# Editing a nanobody against N-acetylmuramoyl-L-alanine amidase

The target was N-acetylmuramoyl-L-alanine amidase, or possibly one domain of it.

Target sequence: MKLKKSKRTIKYIVVHCTATPEGREHTAQDIDRWHKQRGFKEIGYNYVVKLDGTIELGRDVDKIPAHVEGYNANSIGITYVGGVDKDKFRAKDTRTEAQKKSLMVLLKELRKLYPTAQILGHRDFKGVNKACPSFDAKEEYKNI

Starting nanobody, numbered sequentially rather than by an antibody scheme: EVQLVESGGGLVQAGGSLRLSCVASGITYPPGGLAWYRQPPGNERDWVATIFYDITYYADSVKGRFTVSRDNAKNTLYLQMNSLEPEDTATYYCWDYEHNIWGQGTLVTVSS

The two are predicted to dock like this:
Amino acid sequence: MKLKKSKRTIKYIVVHCTATPEGREHTAQDIDRWHKQRGFKEIGYNYVVKLDGTIELGRDVDKIPAHVEGYNANSIGITYVGGVDKDKFRAKDTRTEAQKKSLMVLLKELRKLYPTAQILGHRDFKGVNKACPSFDAKEEYKNI
Amino acid sequence: EVQLVESGGGLVQAGGSLRLSCVASGITYPPGGLAWYRQPPGNERDWVATIFYDITYYADSVKGRFTVSRDNAKNTLYLQMNSLEPEDTATYYCWDYEHNIWGQGTLVTVSS
């Protein structure tokens, strides 16, 4: 996989979930529609990892994303589709095996582009009090 | 500080209707899911309905009878409950995924 390198200085690579029910597929186009409804110009993430492991492009990496207030200018945003239980609507690590594989591949390619960037989950930022991305991304990806 | 305050609960006869409100304060409209849960007396808290952008989700037990909606200008989540049954008796809570915050709850009692 060949990724475009951002012209921005990238200090953080941040993993999110869409906070949508397990097993329900969504696309970068869906997220773009949702984010426009909340007042964004376009999708706030740079990459979307679908249930089947397909990696879709979101906002161009040269543009400032909209995913972590106060940290957008120097970060790359990745989301995977899922993150909540379909029956109780509570935070759950819903990543498919295809998504786990694609996230690992994507993060390793991003490491080649940004050797010193920190890989974090959304919940790892100070002042964030939510389960996103519904697993401990900082710990899982600490050796990348 | 983010707070959620539920209201609109009360005593209603079976077959009746109630509208619950959940007012959020201390936030500029949350981007994630807003949800209703309920806790029947002596039981665990069960999911009822979620609104997520332009998508709504319902538990099977309330589908067709309950409607979740929101007014973003007022930071308010609503639950319209129609055709109420005694089994709907519970304390109803709203929950904000973005901030992982619960309200204090509002009691709904449905009498036969």
């Amino acid at each position: 996989m060949k990724l475009k390198k951002s012209k921005r200085t990238i200090k953080y690579i941040v993993v999110h979930c869409t906070a949508t029910p397990e097993g329900r597929e969504h696309t970068a186009q869906d997220i773009d529609r949702w984010h426009k409804q909340r007042g964004f110009k376009e999708i706030g993430y740079n990459y979307v990892v679908k249930l089947d492991g397909t990696i879709e492009l979101g906002r161009d990496v040269d543009k400032i994303p909209a995913h972590v207030e106060g940290y957008n200018a120097n970060s790359i945003g990745i989301t995977y589709v899922g993150g909540v239980d379909k029956d109780k609507f509570r935070a759950k690590d819903t990543r498919t095996e295809a998504q786990k594989k694609s996230l690992m591949v994507l993060l390793k390619e991003l490491r080649k582009l940004y050797p010193t960037a920190q890989i974090l989950g959304h919940r790892d930022f100070k002042g964030v009090n939510k389960a996103c991305p519904s697993f401990d991304a900082k710990e899982e990806y600490k050796n990348i | 500080e983010v707070q959620l305050v539920e209201s609109g609960g009360g005593l209603v006869q079976a077959g009746g209707s109630l509208r619950l409100s959940c007012v959020a304060s201390g936030i500029t409209y949350p981007p994630g899911g807003l949800a209703w849960y309920r806790q029947p007396p002596g039981n665990e808290r069960d999911w009822v309905a979620t609104i997520f952008y332009d998508i709504t989700y319902y538990a099977d037990s309330v589908k067709g009878r309950f409607t979740v909606s929101r007014d973003n200008a007022k930071n308010t989540l609503y639950l319209q409950m129609n055709s109420l049954e005694p089994e709907d008796t519970a304390t109803y809570y709203c929950w904000d995924y973005e901030h992982n915050i619960w309200g204090q709850g509002t009691l709904v009692t449905v009498s036969s």

Every structure here was predicted, and every statement about binding was inferred from those predictions, with nothing measured.

## 1. Y53K

We began in CDR2 with Y53K, and predicted binding was sharply reduced. The binder's Tyr53 had rested against Trp34 and Arg38 on a target helix, hydrogen-bonding to the arginine. With lysine, the nanobody could not be placed reliably. Trading a flat ring for a positive charge beside the target's arginine probably cost packing and added repulsion. The starting design remained the running best.

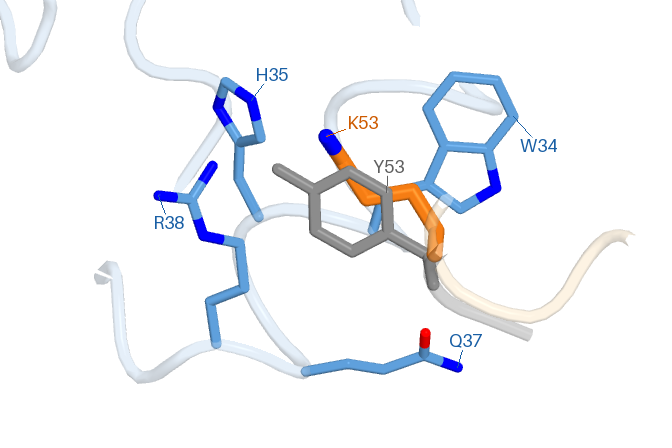
Y53K near target Trp34, His35, Gln37 and Arg38, with the old side chain in gray, the new one in orange and target residues in blue. Here and below, any dashes link polar atoms that lie close in one sampled model; the discussion ignores those that don't recur across predictions.

## 2. T50W + F52M

The CDR2 pair T50W + F52M came out behind in the prediction. Trp50 kept threonine's contact with the target's Phe89 and also reached Pro21. But where Phe52 had touched the target's Ala19, Thr20 and Trp34, methionine touched only Ala19. Hydrogen bonds to the target's Lys88, Arg38 and Gln37 disappeared, although one to Arg24 formed. Either edit could have been responsible, and neither was kept.

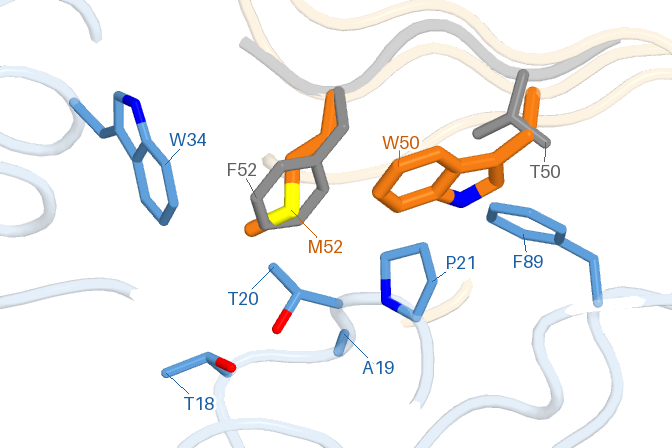
T50W + F52M beside target Ala19, Thr20, Pro21, Trp34 and Phe89.

## 3. G33I

With G33I, in CDR1, predicted affinity was higher. Glycine had made no lasting contact, whereas isoleucine lay against the target's Phe89, plausibly covering more of that hydrophobic ring. In CDR3, Tyr97 exchanged the target's Val84 for Lys130, and Asn100 gained a hydrogen bond to the backbone of target Asn129. The binder's Tyr53 gave up its hydrogen bond to Arg38. This variant became the running best.

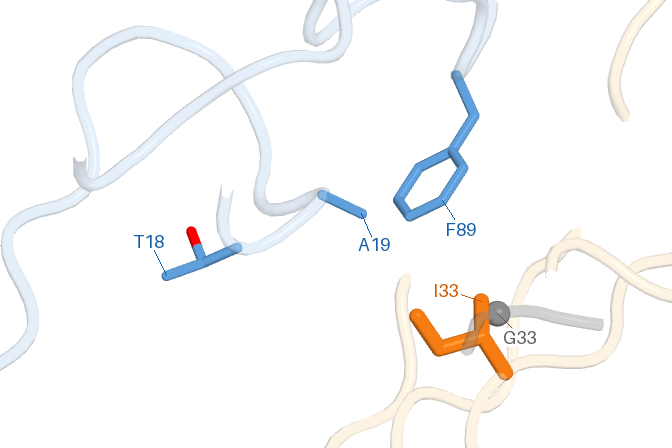
G33I with target Thr18, Ala19 and Phe89.

## 4. Y97R

Y97R took us to CDR3, and the modelled interface deteriorated. Tyrosine had touched the target's Ala19 and Lys130, while arginine retained only Ala19. The binder's Glu98 lost its salt bridge to Lys130, and its Asn100 let go of target Asn129. A new hydrogen bond from binder Tyr57 to target His26 did not compensate. A positive charge so near the target's lysine may have unsettled the loop, and Tyr97 stayed.

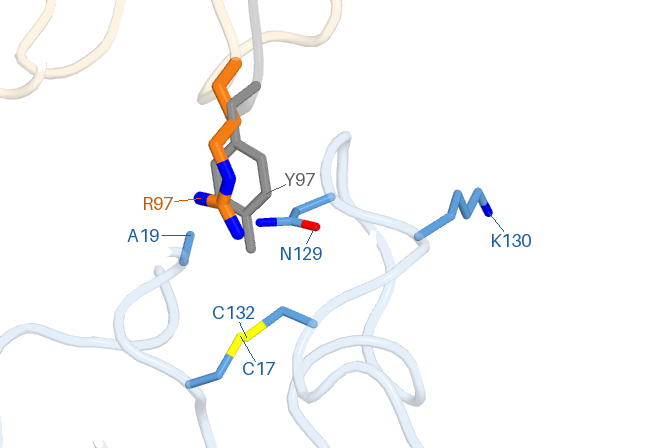
Y97R among target Ala19, Asn129, Lys130 and Cys132.

## 5. H99Y

Further along CDR3, H99Y lowered the predicted affinity. Histidine had only grazed the target's Asn129, and tyrosine found a contact with its Val128. The binder also made new contacts with the target's His35, Arg38 and Phe40. Yet binder Tyr97 and Glu98 both lost hold of Lys130, and Asn100 no longer lay against Asn129. The larger ring seemed to gain its contact at its neighbours' expense, so the edit was dropped.

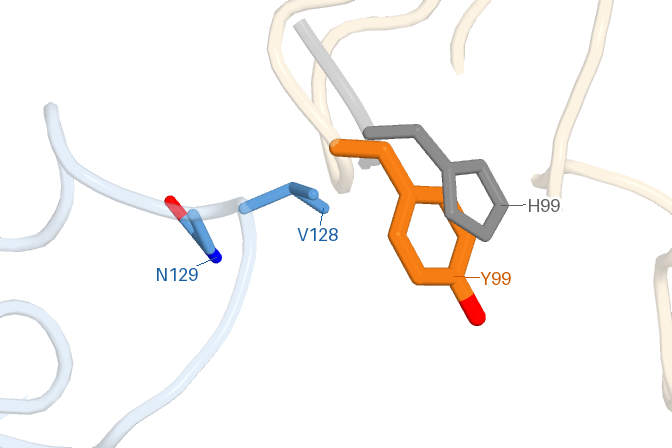
H99Y next to target Val128 and Asn129.

## 6. F52W

Back in CDR2, F52W fell behind the running best in the prediction. Like phenylalanine, tryptophan touched the target's Thr20 and Trp34. It shifted its packing from Ala19 to Thr18 and hydrogen-bonded to the backbone of both. Elsewhere, binder Asp46 gained a salt bridge to target Lys88, while binder Asp54 stopped resting against Gln37. These contacts did not readily explain the loss, though the double ring may have been too bulky. Phe52 was retained.

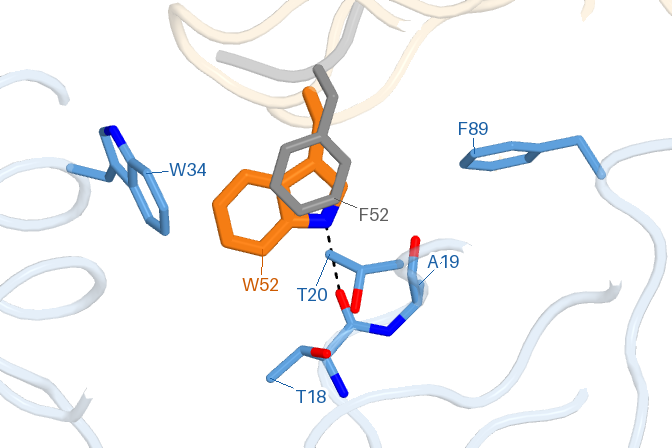
F52W with target Thr18, Ala19, Thr20 and Trp34.

## 7. Y53R

For Y53R, predicted binding was greatly reduced. The tyrosine ring had lain against the target's Trp34 and Arg38, and with arginine in its place no trustworthy complex emerged. That echoed the lysine result, strengthening the inference that this stretch of helix, bearing Arg33 and Arg38, disfavored a flexible cation at binder position 53. The running best stood.

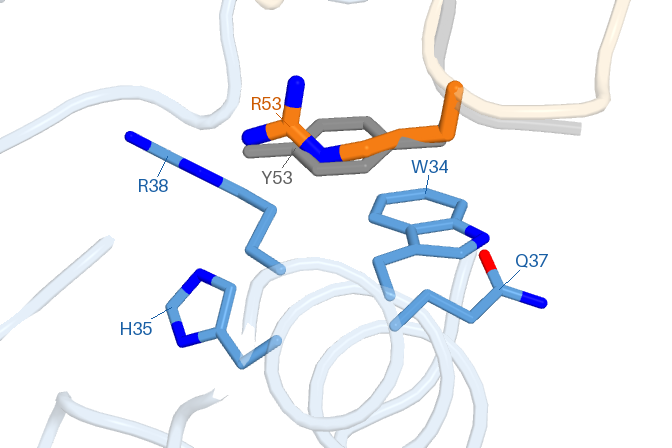
Y53R facing target Trp34, His35, Gln37 and Arg38.

## 8. F52L + Y97F

The modelled interface deteriorated with F52L + Y97F. Leu52 held the target's Thr20 and Trp34 but lost Ala19. Phe97, lacking tyrosine's hydroxyl, kept Ala19 and touched target Cys132 instead of Lys130. CDR1 gained contacts from Arg38 to Phe40 on the target, but binder Tyr37 lost its hydrogen bond to Lys88, and CDR2 loosened against Gln37 and Arg38. The blame could not be divided between the edits, and both were discarded.

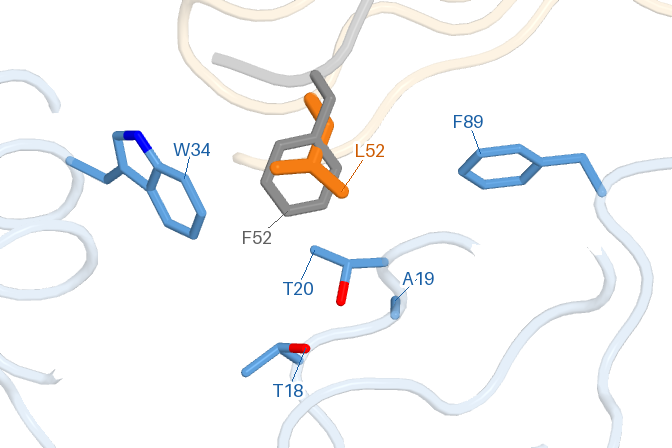
F52L, one edit of the pair, near target Ala19, Thr20 and Trp34.

## 9. F52H

F52H came out ahead in the prediction. Histidine preserved phenylalanine's packing against the target's Thr20 and Trp34, and in place of simple contact with Ala19 it hydrogen-bonded to the backbone of Thr18 and Ala19. Tryptophan had reached the same backbone without benefit, so those bonds alone were not the explanation. The likelier advantage was supplying them from a compact ring, with the other contacts undisturbed. His52 joined Ile33 in the running best.

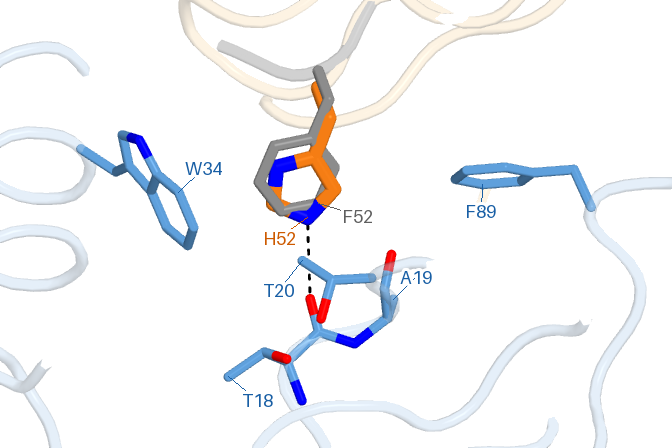
F52H beside target Thr18, Ala19, Thr20 and Trp34.

## 10. I33V

I33V left predicted binding essentially unchanged. Valine, one carbon smaller, touched the target's Phe89 just as isoleucine had. Either branched hydrophobic side chain apparently supplied what glycine had lacked in CDR1. With nothing gained, Ile33 stayed.

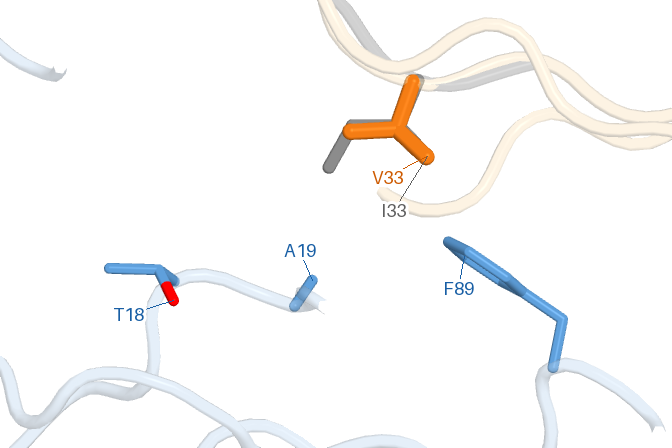
I33V with target Thr18, Ala19 and Phe89.

## 11. E98D + N100D

In CDR3, E98D + N100D came out about level in the prediction. Asp98 maintained glutamate's salt bridge to the target's Lys130 and added one to Arg38. Asp100, however, gave up asparagine's packing and backbone hydrogen bond at target Asn129, merely brushing that residue and Arg90. Aspartate lacks the amide that lets asparagine donate such a bond. The changes may have offset each other, or both may have mattered little. Neither was carried forward.

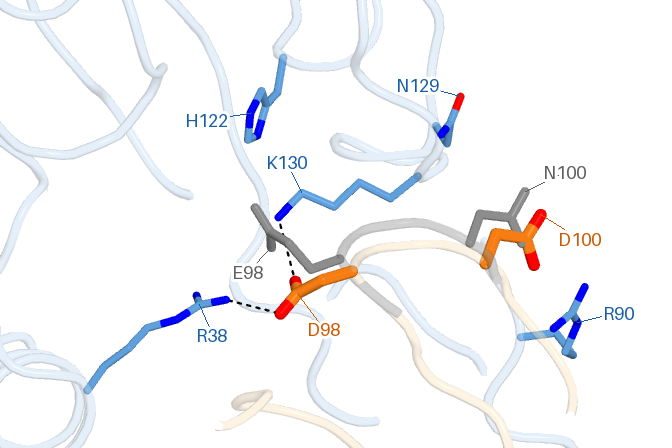
E98D + N100D among target Arg38, Arg90, Asn129 and Lys130.

## 12. Y29R + N100D

Predicted affinity held roughly steady with Y29R + N100D. In CDR1, Tyr29 had scarcely reached the target's Arg38. Arginine hydrogen-bonded to that residue's backbone and lay against both it and Phe40. Asp100 stayed in contact with target Asn129 but again lacked the hydrogen bond. A gain in one loop could have masked a loss in the other, though this pair could not establish that. The running best did not change.

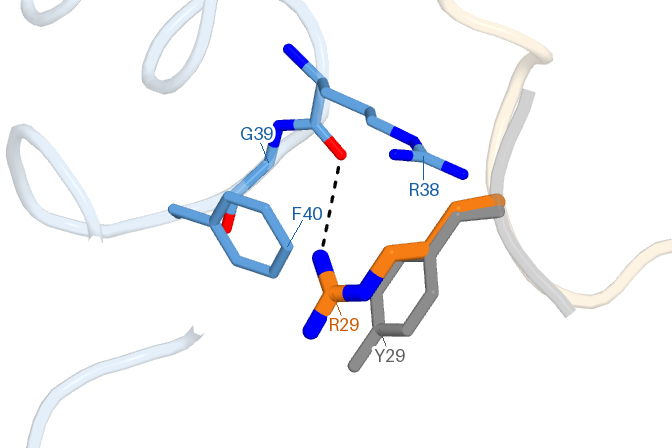
Y29R, one edit of the pair, beside target Arg38, Gly39 and Phe40.

## 13. Y29R + Y57F

With Y29R + Y57F, the modelled interface improved. Arg29 again replaced tyrosine's glancing contact with a hydrogen bond to the backbone of target Arg38, and it rested against Phe40. In CDR2, Phe57 touched the same target residues as tyrosine had, Pro21, Arg24 and Phe89, suggesting that the hydroxyl was dispensable. The new contacts belonged to Arg29, but neither edit was tested alone, so the credit went to the pair. Both entered the running best.

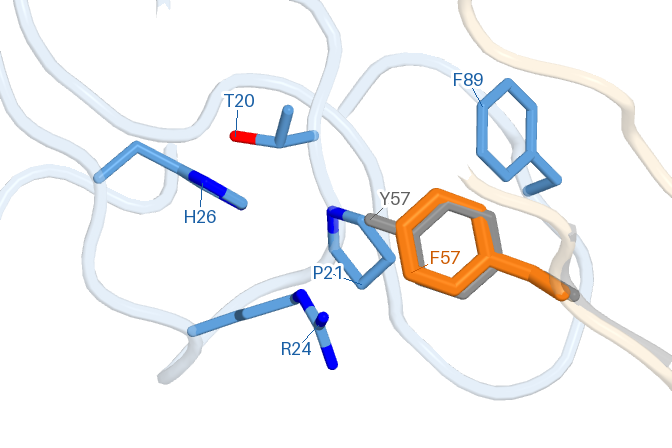
Y57F, one edit of the pair, with target Pro21, Arg24 and Phe89.

## 14. I33L + Y97W

Predicted affinity was lower for I33L + Y97W. Leu33 added the target's Ala19 to the existing Phe89 contact. Trp97 kept Ala19, spread to target Val84, Ala91 and Cys132, and left Lys130. The backbones of binder residues 97 and 98 hydrogen-bonded to target Asn129, while Asn100 lost its own bond there. Broader contact thus brought no predicted benefit. The lost Lys130 and Asn100 interactions may have mattered, but the edits could not be separated, and neither was kept.

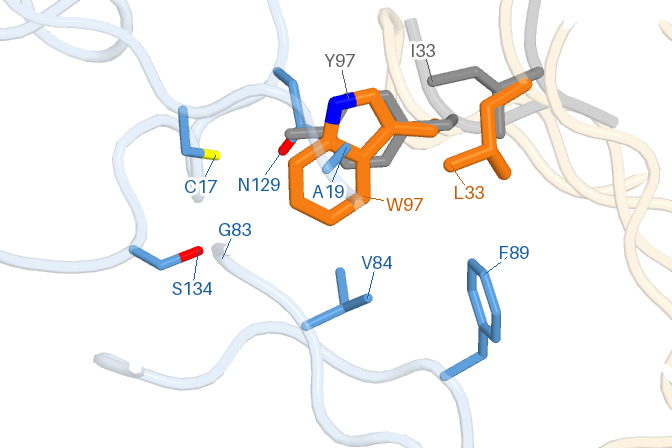
I33L + Y97W near target Ala19, Val84, Phe89 and Asn129.

## 15. E98D

On its own, E98D made no appreciable difference to predicted binding. Glutamate had both lain against the target's Lys130 and formed a salt bridge with it. The shorter aspartate lost that packing but bridged to Arg38 as well as Lys130. Either acid appeared to suit this positively charged spot in the target, and Glu98 remained in CDR3.

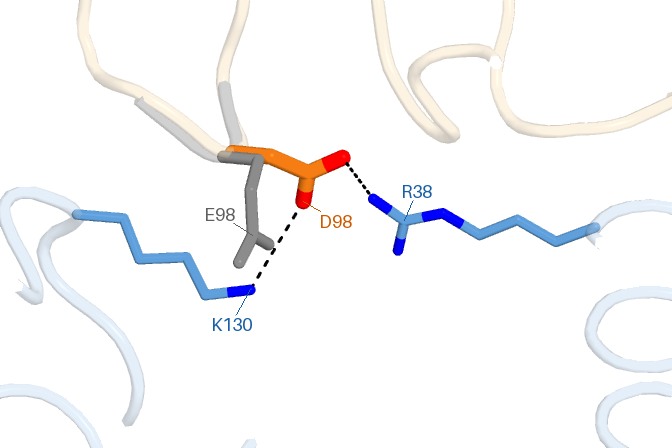
E98D with target Arg38 and Lys130.

## 16. Y53F

Under Y53F, predicted binding was about the same. Phenylalanine reproduced tyrosine's contacts with the target's Trp34, His35 and Arg38. Set beside the lysine and arginine variants, this suggested that the uncharged aromatic ring mattered here and the hydroxyl added little. Tyr53 was left in place.

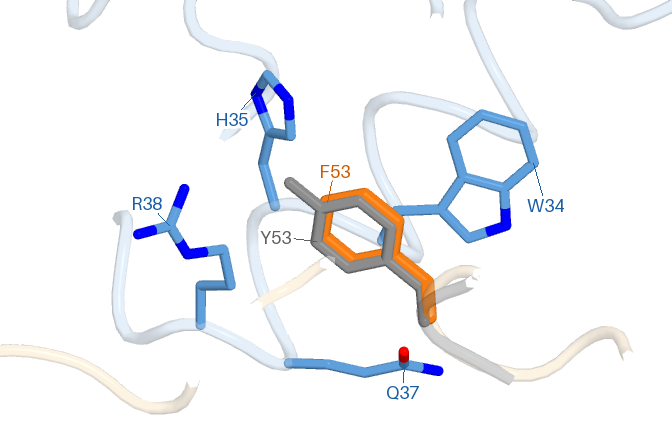
Y53F against target Trp34, His35 and Arg38.

## What the predictions favored

The overall best was variant 13, carrying Y29R + G33I + F52H + Y57F. It came out far ahead of the starting design in the prediction, with a confidently modelled interface.

Its sequence was: EVQLVESGGGLVQAGGSLRLSCVASGITRPPGILAWYRQPPGNERDWVATIHYDITFYADSVKGRFTVSRDNAKNTLYLQMNSLEPEDTATYYCWDYEHNIWGQGTLVTVSS

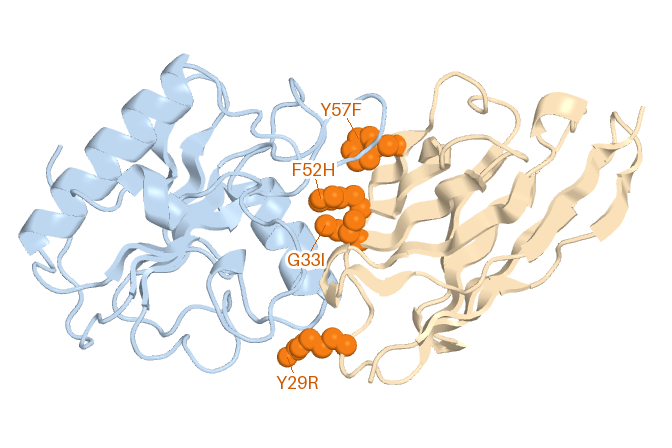
The final complex, with the target in pale blue, the binder in pale orange and side chains that differ from the start as orange spheres.

Around the target's Phe89, the predictions favored hydrophobic cover: isoleucine or valine at binder position 33, alongside Trp47, Thr50 and Phe57. The framework's Tyr37 hydrogen-bonded to the backbone of that same target loop.

At the target's Trp34 helix, they favored an uncharged aromatic ring at binder position 53, with Ile55 against Trp34 and the acidic Asp54 paired with target Arg33. Position 52 did best with histidine, compact and able to bond to the backbone of target Thr18 and Ala19. The binder's Arg29 reached the target's Arg38 backbone and Phe40, though its predicted benefit appeared only together with Phe57.

In CDR3, they favored Tyr97 against the target's Ala19 and Lys130, and either acid at position 98 to pair with that lysine. Asn100 held target Asn129, although variants with aspartate there stayed level.

The predictions argued against a positive charge at binder position 97 and especially at 53, against tryptophan at 52, and against tyrosine at 99. Above all, they favored side chains that added an interaction while leaving the main existing ones intact.